# Fitting a minibinder to the surface of MoaE

The surface our binder covers is made of exposed strands, neighbouring loops and a short piece of helix, with aromatic side chains lying among charged ones. It belongs to molybdenum cofactor biosynthesis protein MoaE from a Candidatus Bathyarchaeota archaeon.

Target sequence: MKIKARVLDSFLVSKKGVTLKTLITFIKKCGETGEDGAIGIFLGIVRGKTHQKEKVKHLEFDAYREKAEEAFKKIAEEAKKLYGVNNILIHHVTGKVRVGERIMIVAVSGKSRKNVFPALEDIVEKVKKEALIWKKETLEDGKSYWIEYKG

Starting binder, 91 residues: MSEEVKIRLRLGDREVVLKIESREEARSLLRMLKRMGGEDKETLFAAFYILVKSYGSKEEFERFKKNAEKLKDDAVKALKELIKELEKALK

Predicted starting complex, target first:
């Protein structure tokens, strides 16, 4: 039973496809054990407009990598204990990402949807709240703003 | 045309210069930093680390990165100084 929590540069996520490749490997391994009956996946992607309908050019995410990865690992460990899930994958991007590119993935495996869905929701919310990830939004007019990620 | 905001900070026995590309960006940063007033030392340190990475020179960031754990208390102090200096620069 396994936790993988990484903060990855946008080159690895967007150009090299590391997050999607890791997800495929995660799915295969969960299927091989016979212990999992469900996998839940959340994939965060860059939207083209802000909540105020302004057009987004790109986002930039940043974190102190080691601190953020420690926080993600603690979130995952707590979720395994609380919800009885088996495997957890957390990736979050750092660097510049454009509209439609991937920001984060959370994948959770467990014996049934009754374990997996609550765990997935809780992890996603905690990653957005408790981990120090800074988000800078650059609009089509070239203006940039630091935005609270918790939204 | 946005006006650059330059802030000098004491970090231990050295000075770090942060260059923020526009006043608008600096105001958004100030607003965010003010909301962090109740955060613990580790969170404030991580915030300052991100800021040196974002706005310091490459040489300044690499030096800070190499010595980060030893400079933790100094970084928290520098973050608090940054808030004050941003308030001055943006008034």
């Amino acid at each position: 039973m396994k936790i993988k929590a990484r903060v990855l540069d946008s080159f690895l996520v967007s150009k090299k496809g590391v997050t999607l490749k890791t997800l495929i490997t995660f799915i295969k391994k969960c299927g091989e054990t016979g212990e999992d009956g469900a996998i839940g996946i959340f994939l965060g992607i860059v939207r083209g407009k802000t909540h105020q309908k302004e057009k987004v050019k790109h986002l930039e995410f940043d974190a102190y990598r080691e601190k953020a990865e420690e926080a993600f690992k603690k979130i995952a460990e707590e979720a395994k204990k609380l919800y009885g899930v088996n495997n957890i994958l957390i990736h979050h991007v750092t660097g510049k990402v454009r509209v439609g590119e991937r920001i984060m993935i959370v994948a959770v495996s467990g014996k049934s949807r009754k374990n997996v869905f609550p765990a997935l929701e809780d992890i996603v919310e905690k990653v957005k709240k408790e981990a120090l990830i800074w988000k800078k939004e650059t609009l089509e007019d070239g203006k940039s703003y630091w935005i609270e990620y918790k939204g | 045309m946005s006006e650059e905001v330059k802030i000098r900070l004491r970090l231990g026995d050295r000075e770090v210069v942060l260059k923020i590309e526009s006043r608008e960006e600096a105001r958004s940063l100030l607003r965010m930093l003010k909301r962090m007033g109740g955060e613990d030392k580790e969170t404030l340190f991580a915030a300052f680390y991100i800021l040196v990475k974002s706005y310091g020179s490459k040489e300044e960031f690499e030096r800070f990165k190499k010595n980060a754990e030893k400079l933790k208390d100094d970084a928290v102090k520098a973050l608090k100084e940054l808030i004050k200096e941003l308030e001055k620069a943006l008034k």

Every complex here is modelled, and every outcome is a prediction rather than a measurement. Substitutions are always in the binder. Each mutant is made from, and compared with, the best design so far, which we call the reference.

## Mutant 1

Problem: Does p.Gly37Ala leave the target bound more firmly than the starting design does?

Solution: No, it is predicted to hold about as firmly, so the reference stays. Neither glycine nor alanine at this helix 1 position makes lasting contact with the target.

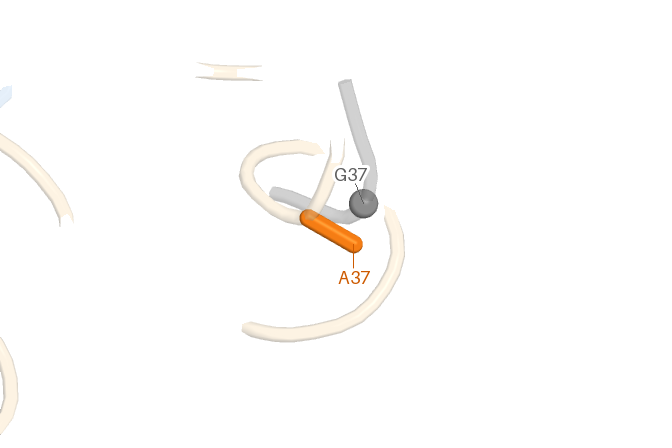
The site of p.Gly37Ala, with old in gray and new in orange; target residues, blue in these close-ups, are too distant to appear here. These views use one predicted model apiece and draw its polar contacts as dashes; the text follows the consensus of the predictions, so the two can differ.

## Mutant 2

Problem: Is p.Phe45Tyr/p.Ala47Val/p.Ser54Phe affinity-enhancing, affinity-reducing or affinity-neutral?

Solution: Strongly affinity-reducing, by prediction, and we discard it. In the reference's helix 2, Phe45 rests on target Tyr64, Ala47 meets target Trp134, and Ser54 grazes target Asp62 and Trp146. All three grow, so crowding is plausible, but the mutant cannot be placed reliably on the target and no single substitution can be blamed.

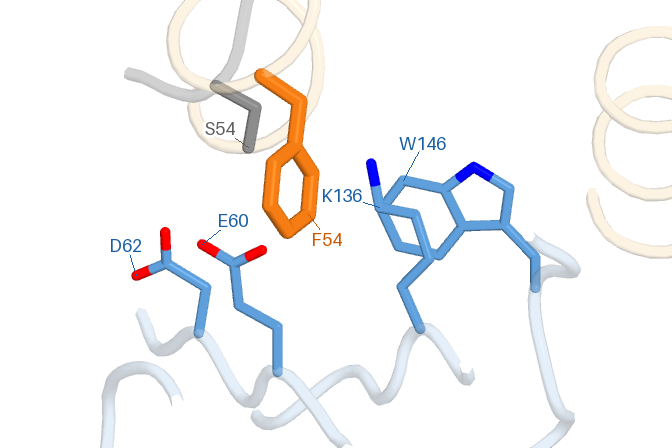
The p.Ser54Phe substitution with target Glu60, Asp62, Lys136 and Trp146.

## Mutant 3

Problem: Would p.Lys53Asn be a step backward for this binder?

Solution: No, predicted binding stands still, and we keep lysine. In binder helix 2, Lys53 lies against target Asp62 and forms a salt bridge with it. Asparagine hydrogen-bonds to the same aspartate, which apparently serves about as well.

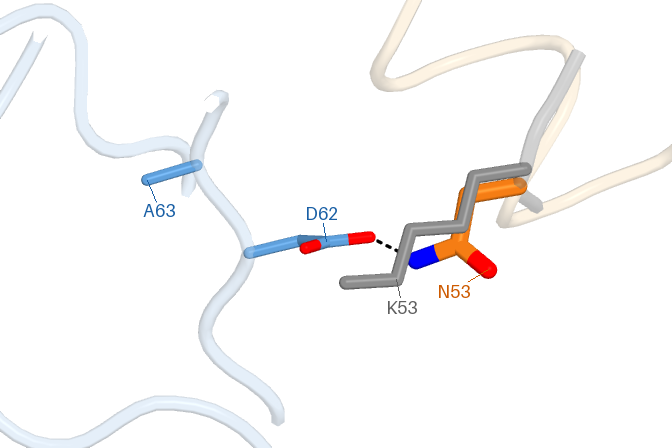
The p.Lys53Asn substitution beside target Asp62 and Ala63.

## Mutant 4

Problem: Would p.Ser54Lys disrupt binding to the target?

Solution: No, it enhances predicted binding, and this mutant becomes the reference. Serine only brushes target Asp62 and Trp146. The longer lysine lies against Trp146 and reaches target Glu60 to form a salt bridge. Those gains seem to outweigh the nearby positive charge of target Lys136. Elsewhere, binder Phe45 gains target Lys67, while binder Ala46 and Lys53 lose their packing against target Leu132 and Asp62, respectively.

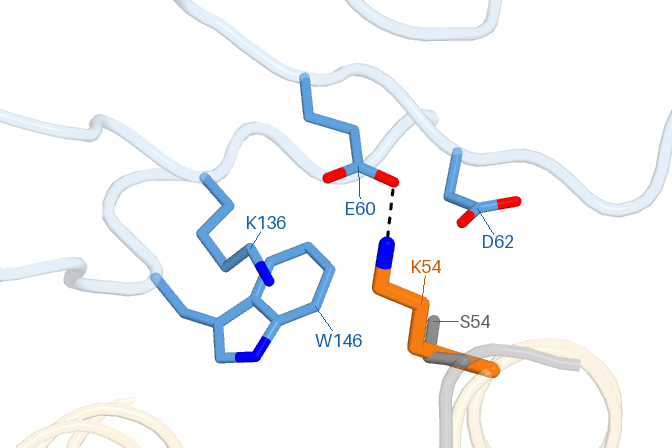
The p.Ser54Lys substitution among target Glu60, Asp62, Lys136 and Trp146.

## Mutant 5

Problem: After p.Glu25Phe/p.Met32Trp/p.Leu51Trp, does binding go down?

Solution: Yes, predicted binding falls steeply, and the reference stands. Binder Glu25 pairs with target Lys136, a salt bridge that phenylalanine cannot make. Binder Met32 spreads across target Trp134, Trp146, Glu148 and Tyr149, and binder Leu51 also meets Trp134. Bulky tryptophans may not fit there, although the mutant yields no trustworthy complex in which to check.

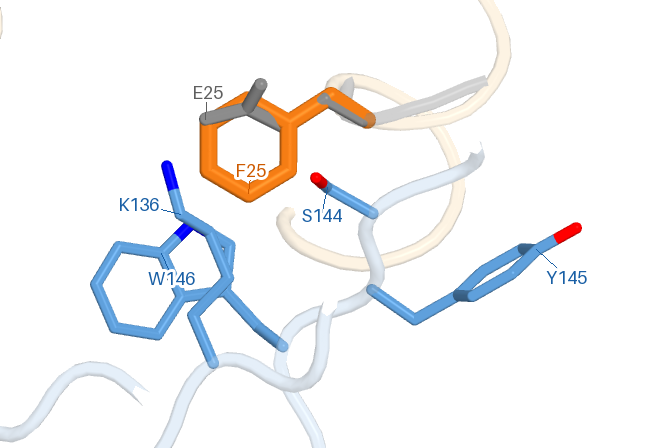
The p.Glu25Phe substitution, overlaid on the reference pose, with target Lys136, Ser144, Tyr145 and Trp146.

## Mutant 6

Problem: Does p.Ser28Tyr/p.Thr43Tyr/p.Lys54Phe hold the target more firmly than the reference does?

Solution: No, far less firmly in the prediction, so we drop it. Binder Ser28 sits against target Tyr145 and Trp146, hydrogen-bonding to the latter's backbone, while binder Thr43 skims target Leu132. Tyrosines may be too large for these places, and Phe54 cannot keep the salt bridge to target Glu60. With the mutant's placement uncertain, these explanations remain inferences.

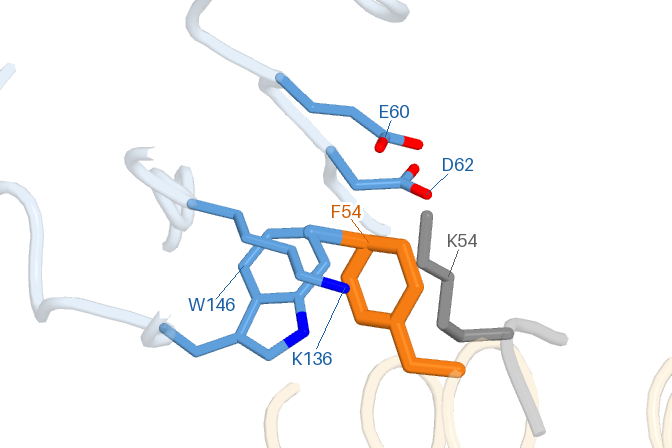
The p.Lys54Phe substitution with target Glu60, Asp62, Lys136 and Trp146.

## Mutant 7

Problem: How would you categorise p.Leu29Val: affinity-enhancing, affinity-reducing or affinity-neutral?

Solution: It is predicted to be affinity-reducing, so leucine stays. From binder helix 1, Leu29 touches both target Trp134 and Trp146, whereas valine reaches only Trp146. Some helix 2 contacts also shift, but the simplest reading is that spanning these rings takes leucine's extra length.

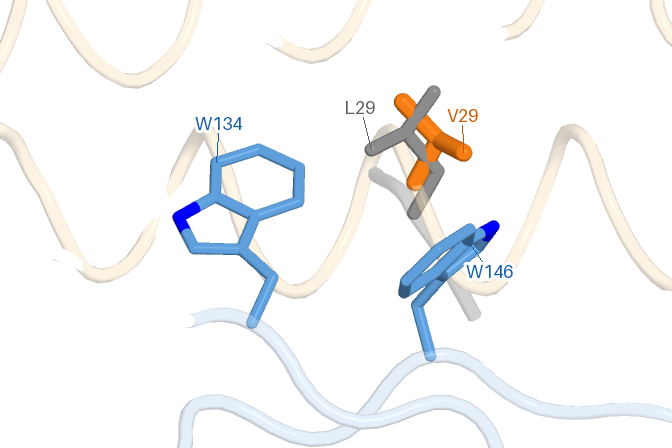
The p.Leu29Val substitution beside target Trp134 and Trp146.

## Mutant 8

Problem: Would p.Tyr49Phe set this binder back?

Solution: No, the prediction is more like standing still, and the reference is unchanged. Either ring lies against target Tyr64, suggesting that the binder's hydroxyl contributes little. Binder Tyr55 loses its packing against target Trp146 without evident cost.

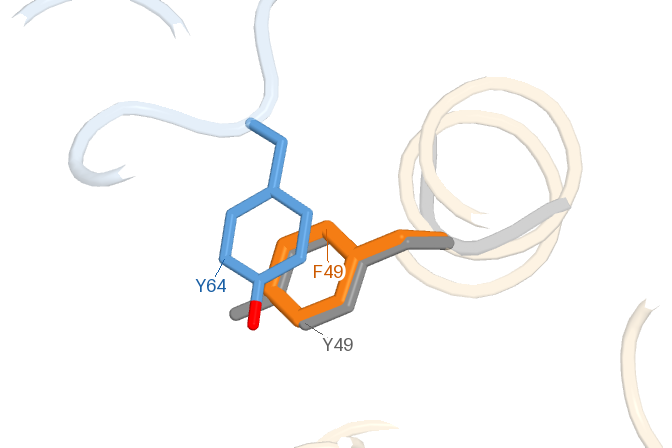
The p.Tyr49Phe substitution next to target Tyr64.

## Mutant 9

Problem: Would p.Ala46Tyr/p.Ala47Gly/p.Tyr49Glu disrupt binding?

Solution: No, modelled binding looks undisturbed, and we keep the reference. Where binder Ala46 simply touches target Tyr64, tyrosine presses against target Ala63 and Tyr64 and hydrogen-bonds to their backbone. However, binder Gly47 hardly reaches target Trp134, and binder Glu49 gives up the contact with Tyr64.

The effects spread. Binder Leu29 and Leu33 lose target Trp134, and binder Phe45 loses target Tyr64, while binder Glu24 and Glu25 gain target Tyr145 and Ser144, respectively. Gains and losses may roughly cancel.

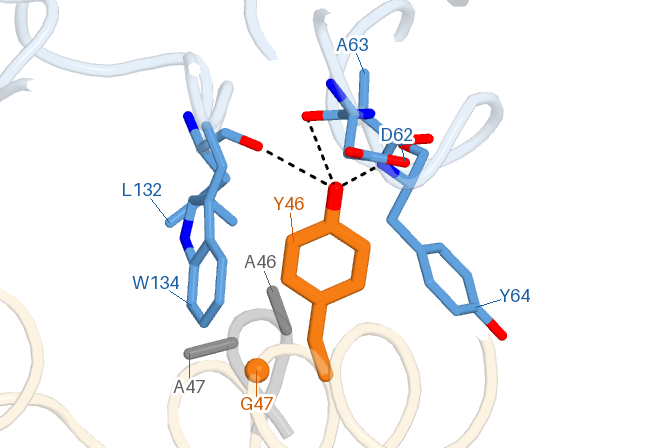
The p.Ala46Tyr/p.Ala47Gly substitutions with target Asp62, Ala63, Tyr64, Leu132 and Trp134.

## Mutant 10

Problem: Does binding go down after p.Leu33Met?

Solution: No, it is predicted to stay level, and leucine remains. Binder Leu33, in helix 1, rests against target Trp134, which methionine only grazes. This particular contact with the ring therefore seems dispensable.

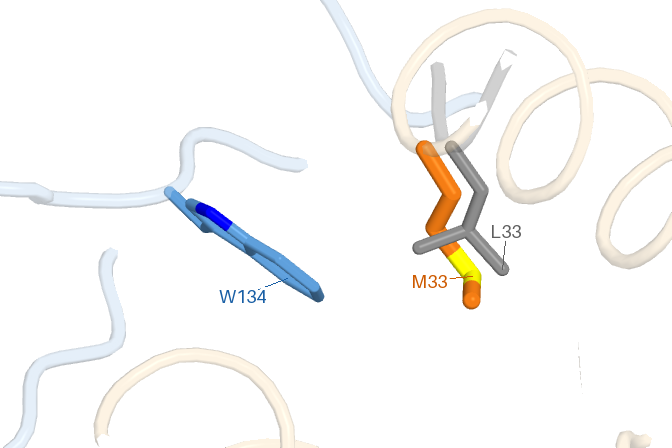
The p.Leu33Met substitution near target Trp134.

## Mutant 11

Problem: Do you expect p.Met32Lys/p.Ile50Leu/p.Tyr55Leu to leave the target bound more firmly?

Solution: No, the computed hold is weaker, and the reference stays. Lysine at binder position 32 keeps target Trp134 but loses methionine's contacts with Trp146, Glu148 and Tyr149. Binder Leu50 retains target Asp62, Ala63 and Trp134 but misses Leu132. Binder Leu55 loses tyrosine's hydrogen bond and packing with target Trp146.

Binder Lys54 also leaves that tryptophan, although binder Glu25 picks it up. Thinner coverage of the target's aromatic residues is a likely cause, but we cannot separate the substitutions.

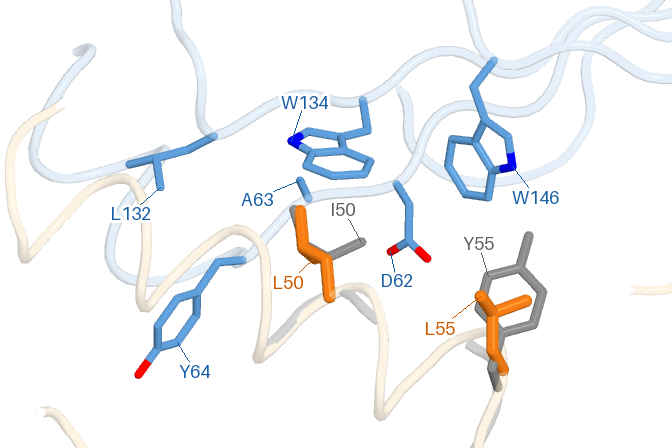
The p.Ile50Leu/p.Tyr55Leu substitutions with target Asp62, Ala63, Tyr64, Leu132, Trp134 and Trp146.

## Mutant 12

Problem: Is p.Met36Ile/p.Lys54Thr/p.Glu60Ala affinity-enhancing, affinity-reducing or affinity-neutral?

Solution: Affinity-reducing in the model, so it is set aside. Binder Ile36 keeps target Trp134 but lacks methionine's reach to Tyr149. Binder Thr54 loses both the salt bridge to target Glu60 and the contact with Trp146. The binder's own Glu60, in helix 3, has no stable target contact, nor does its replacement, so the losses at 36 and 54 are the likelier causes.

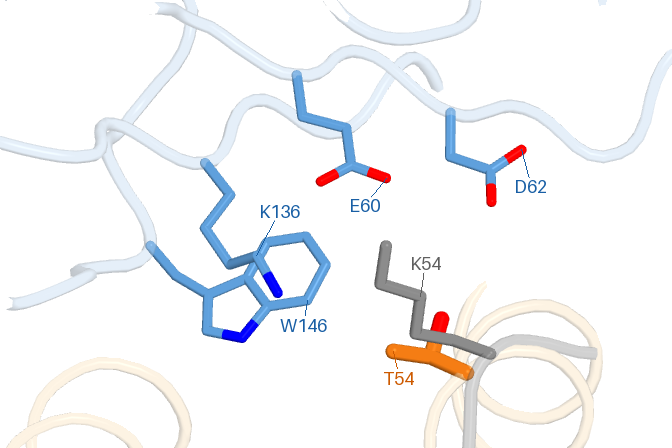
The p.Lys54Thr substitution with target Glu60, Asp62, Lys136 and Trp146.

## Mutant 13

Problem: Would p.Met32Asn/p.Ala47Gln/p.Leu51Phe be a step backward?

Solution: Yes, predicted binding worsens greatly, and we retain the reference. Each of the original binder residues touches target Trp134. Polar amides and a larger ring could spoil the hydrophobic fit around that tryptophan, but no dependable arrangement of the complex emerges to show how.

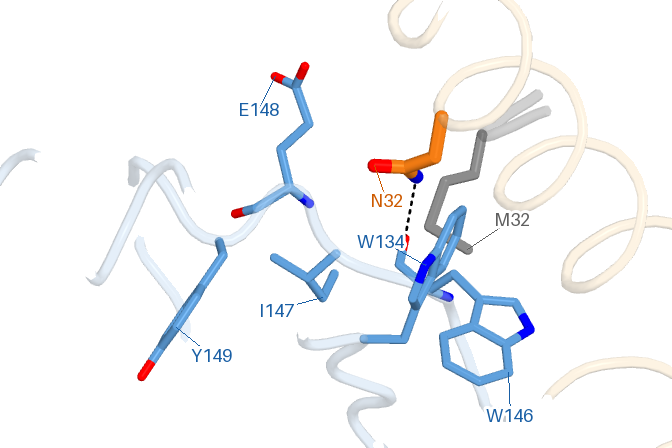
The p.Met32Asn substitution with target Trp134, Trp146, Ile147, Glu148 and Tyr149.

## Mutant 14

Problem: Would p.Ala46Ile disrupt binding to the target?

Solution: No, it greatly enhances predicted binding and gives us a new reference. Alanine in binder helix 2 touches only target Tyr64, whereas isoleucine also reaches target Lys67 and Leu132. Its branched hydrocarbon probably fills space that a methyl group leaves open. The gain comes even though binder Leu33, Phe45 and Ile50 lose contact with target Trp134, Lys67 and Leu132, respectively.

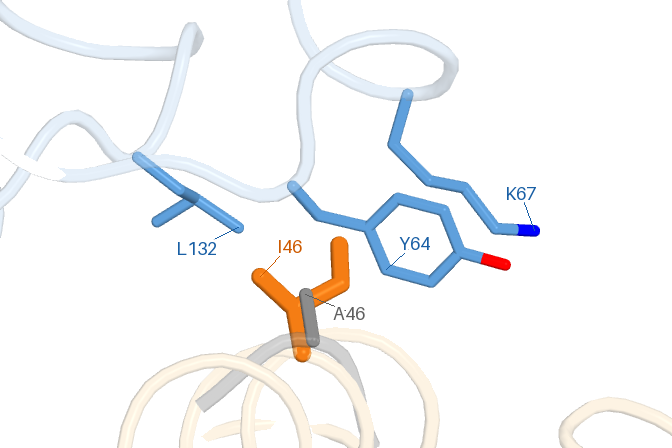
The p.Ala46Ile substitution among target Tyr64, Lys67 and Leu132.

## Mutant 15

Problem: After p.Thr43Val/p.Lys54Gln/p.Gly56Ala, does binding go down?

Solution: No, predicted binding goes up, and all three substitutions enter the reference. Binder Val43 touches target Leu132 as threonine does, but with a wholly nonpolar side chain. Binder Gln54 stays against target Trp146 and exchanges lysine's salt bridge for hydrogen bonds to target Glu60, Asp62 and Lys136. A neutral amide both donates and accepts hydrogen bonds, which may suit these mixed charges without repelling Lys136.

Binder Ser28 also gains packing against target Trp146. Loop position 56 makes no lasting target contact either way, though alanine might stiffen the loop. We cannot credit any one substitution.

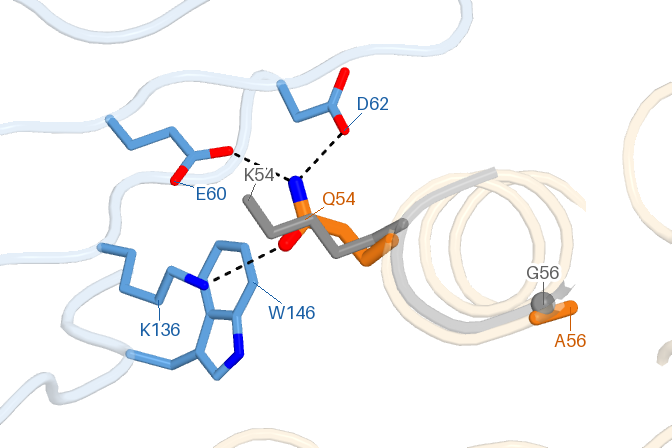
The p.Lys54Gln/p.Gly56Ala substitutions with target Glu60, Asp62, Lys136 and Trp146.

## Mutant 16

Problem: Does p.Glu15Thr/p.Ala47Ser/p.Arg63Ser leave the target bound more firmly than the reference does?

Solution: No, about as firmly by prediction, so the reference holds. Binder positions 15, in strand 2, and 63, in helix 3, make no sustained target contact before or after. Binder Ser47 meets target Trp134 just as alanine does.

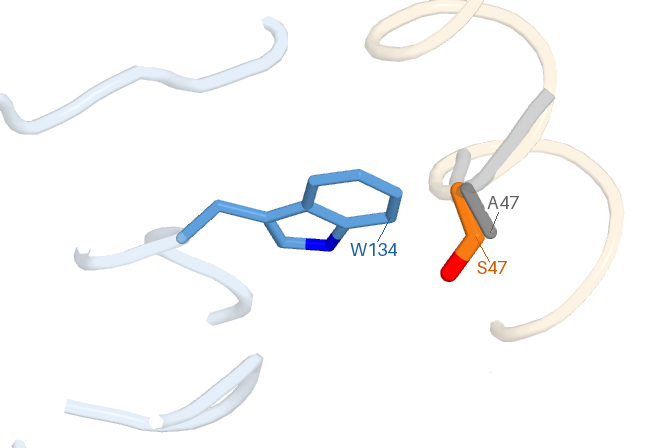
The p.Ala47Ser substitution beside target Trp134.

## Mutant 17

Problem: Is p.Ala47Ser alone affinity-enhancing, affinity-reducing or affinity-neutral?

Solution: It is predicted to be affinity-neutral, and alanine stays. Serine preserves the contact with target Trp134, suggesting that this position tolerates a hydroxyl on a small side chain.

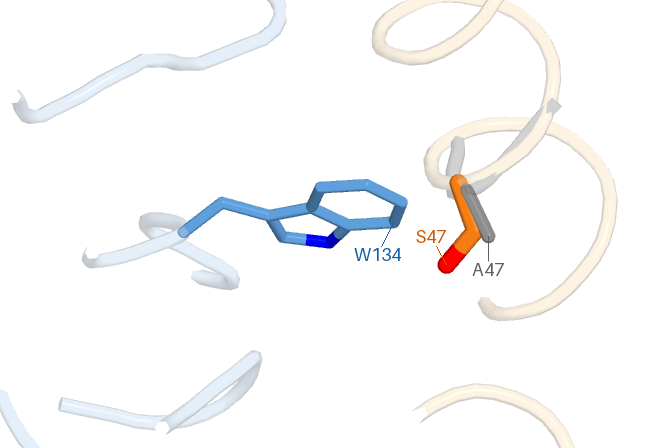
The single p.Ala47Ser substitution with target Trp134.

## What this target wants

The best design is mutant 15, carrying p.Thr43Val/p.Ala46Ile/p.Ser54Gln/p.Gly56Ala relative to the start. It is predicted to bind far better than the starting design, and its interface is modelled with confidence.

Final sequence: MSEEVKIRLRLGDREVVLKIESREEARSLLRMLKRMGGEDKEVLFIAFYILVKQYASKEEFERFKKNAEKLKDDAVKALKELIKELEKALK

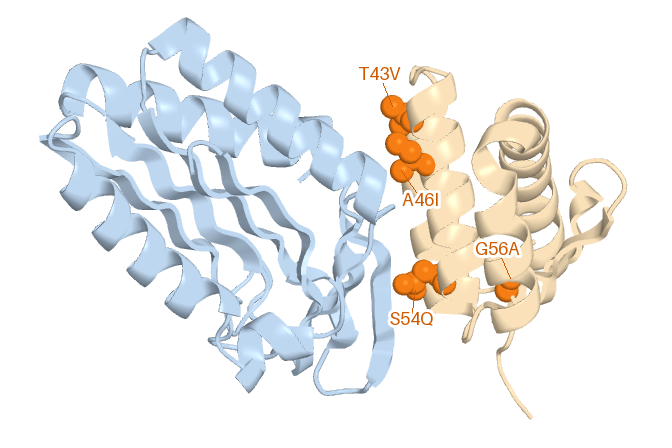
The whole final complex, with the target pale blue, the binder pale orange and side chains that differ from the start as orange spheres.

The predictions favor a hydrophobic cover over target Trp134 and Trp146, supplied by binder Leu29, Met32 and Met36 in helix 1 and Ala47, Ile50 and Leu51 in helix 2. Position 29 prefers leucine to valine, while 47 accepts alanine or serine. The clearest single gain is isoleucine at 46, against target Tyr64, Lys67 and Leu132.

Around this core, the predictions favor a polar side chain at binder position 54 that is long enough to lie on target Trp146 and reach Glu60. Lysine helps alone, and glutamine does better in the company of binder Val43 and Ala56. The binder has more freedom at 33 (leucine or methionine), 49 (tyrosine or phenylalanine) and 53 (lysine or asparagine).

They discourage shortening the side chains that reach the target's tryptophans, crowding several large residues into the interface, or surrounding target Trp134 with polar groups. Because most of these warnings come from combined substitutions, they apply more securely to the pattern than to any one position.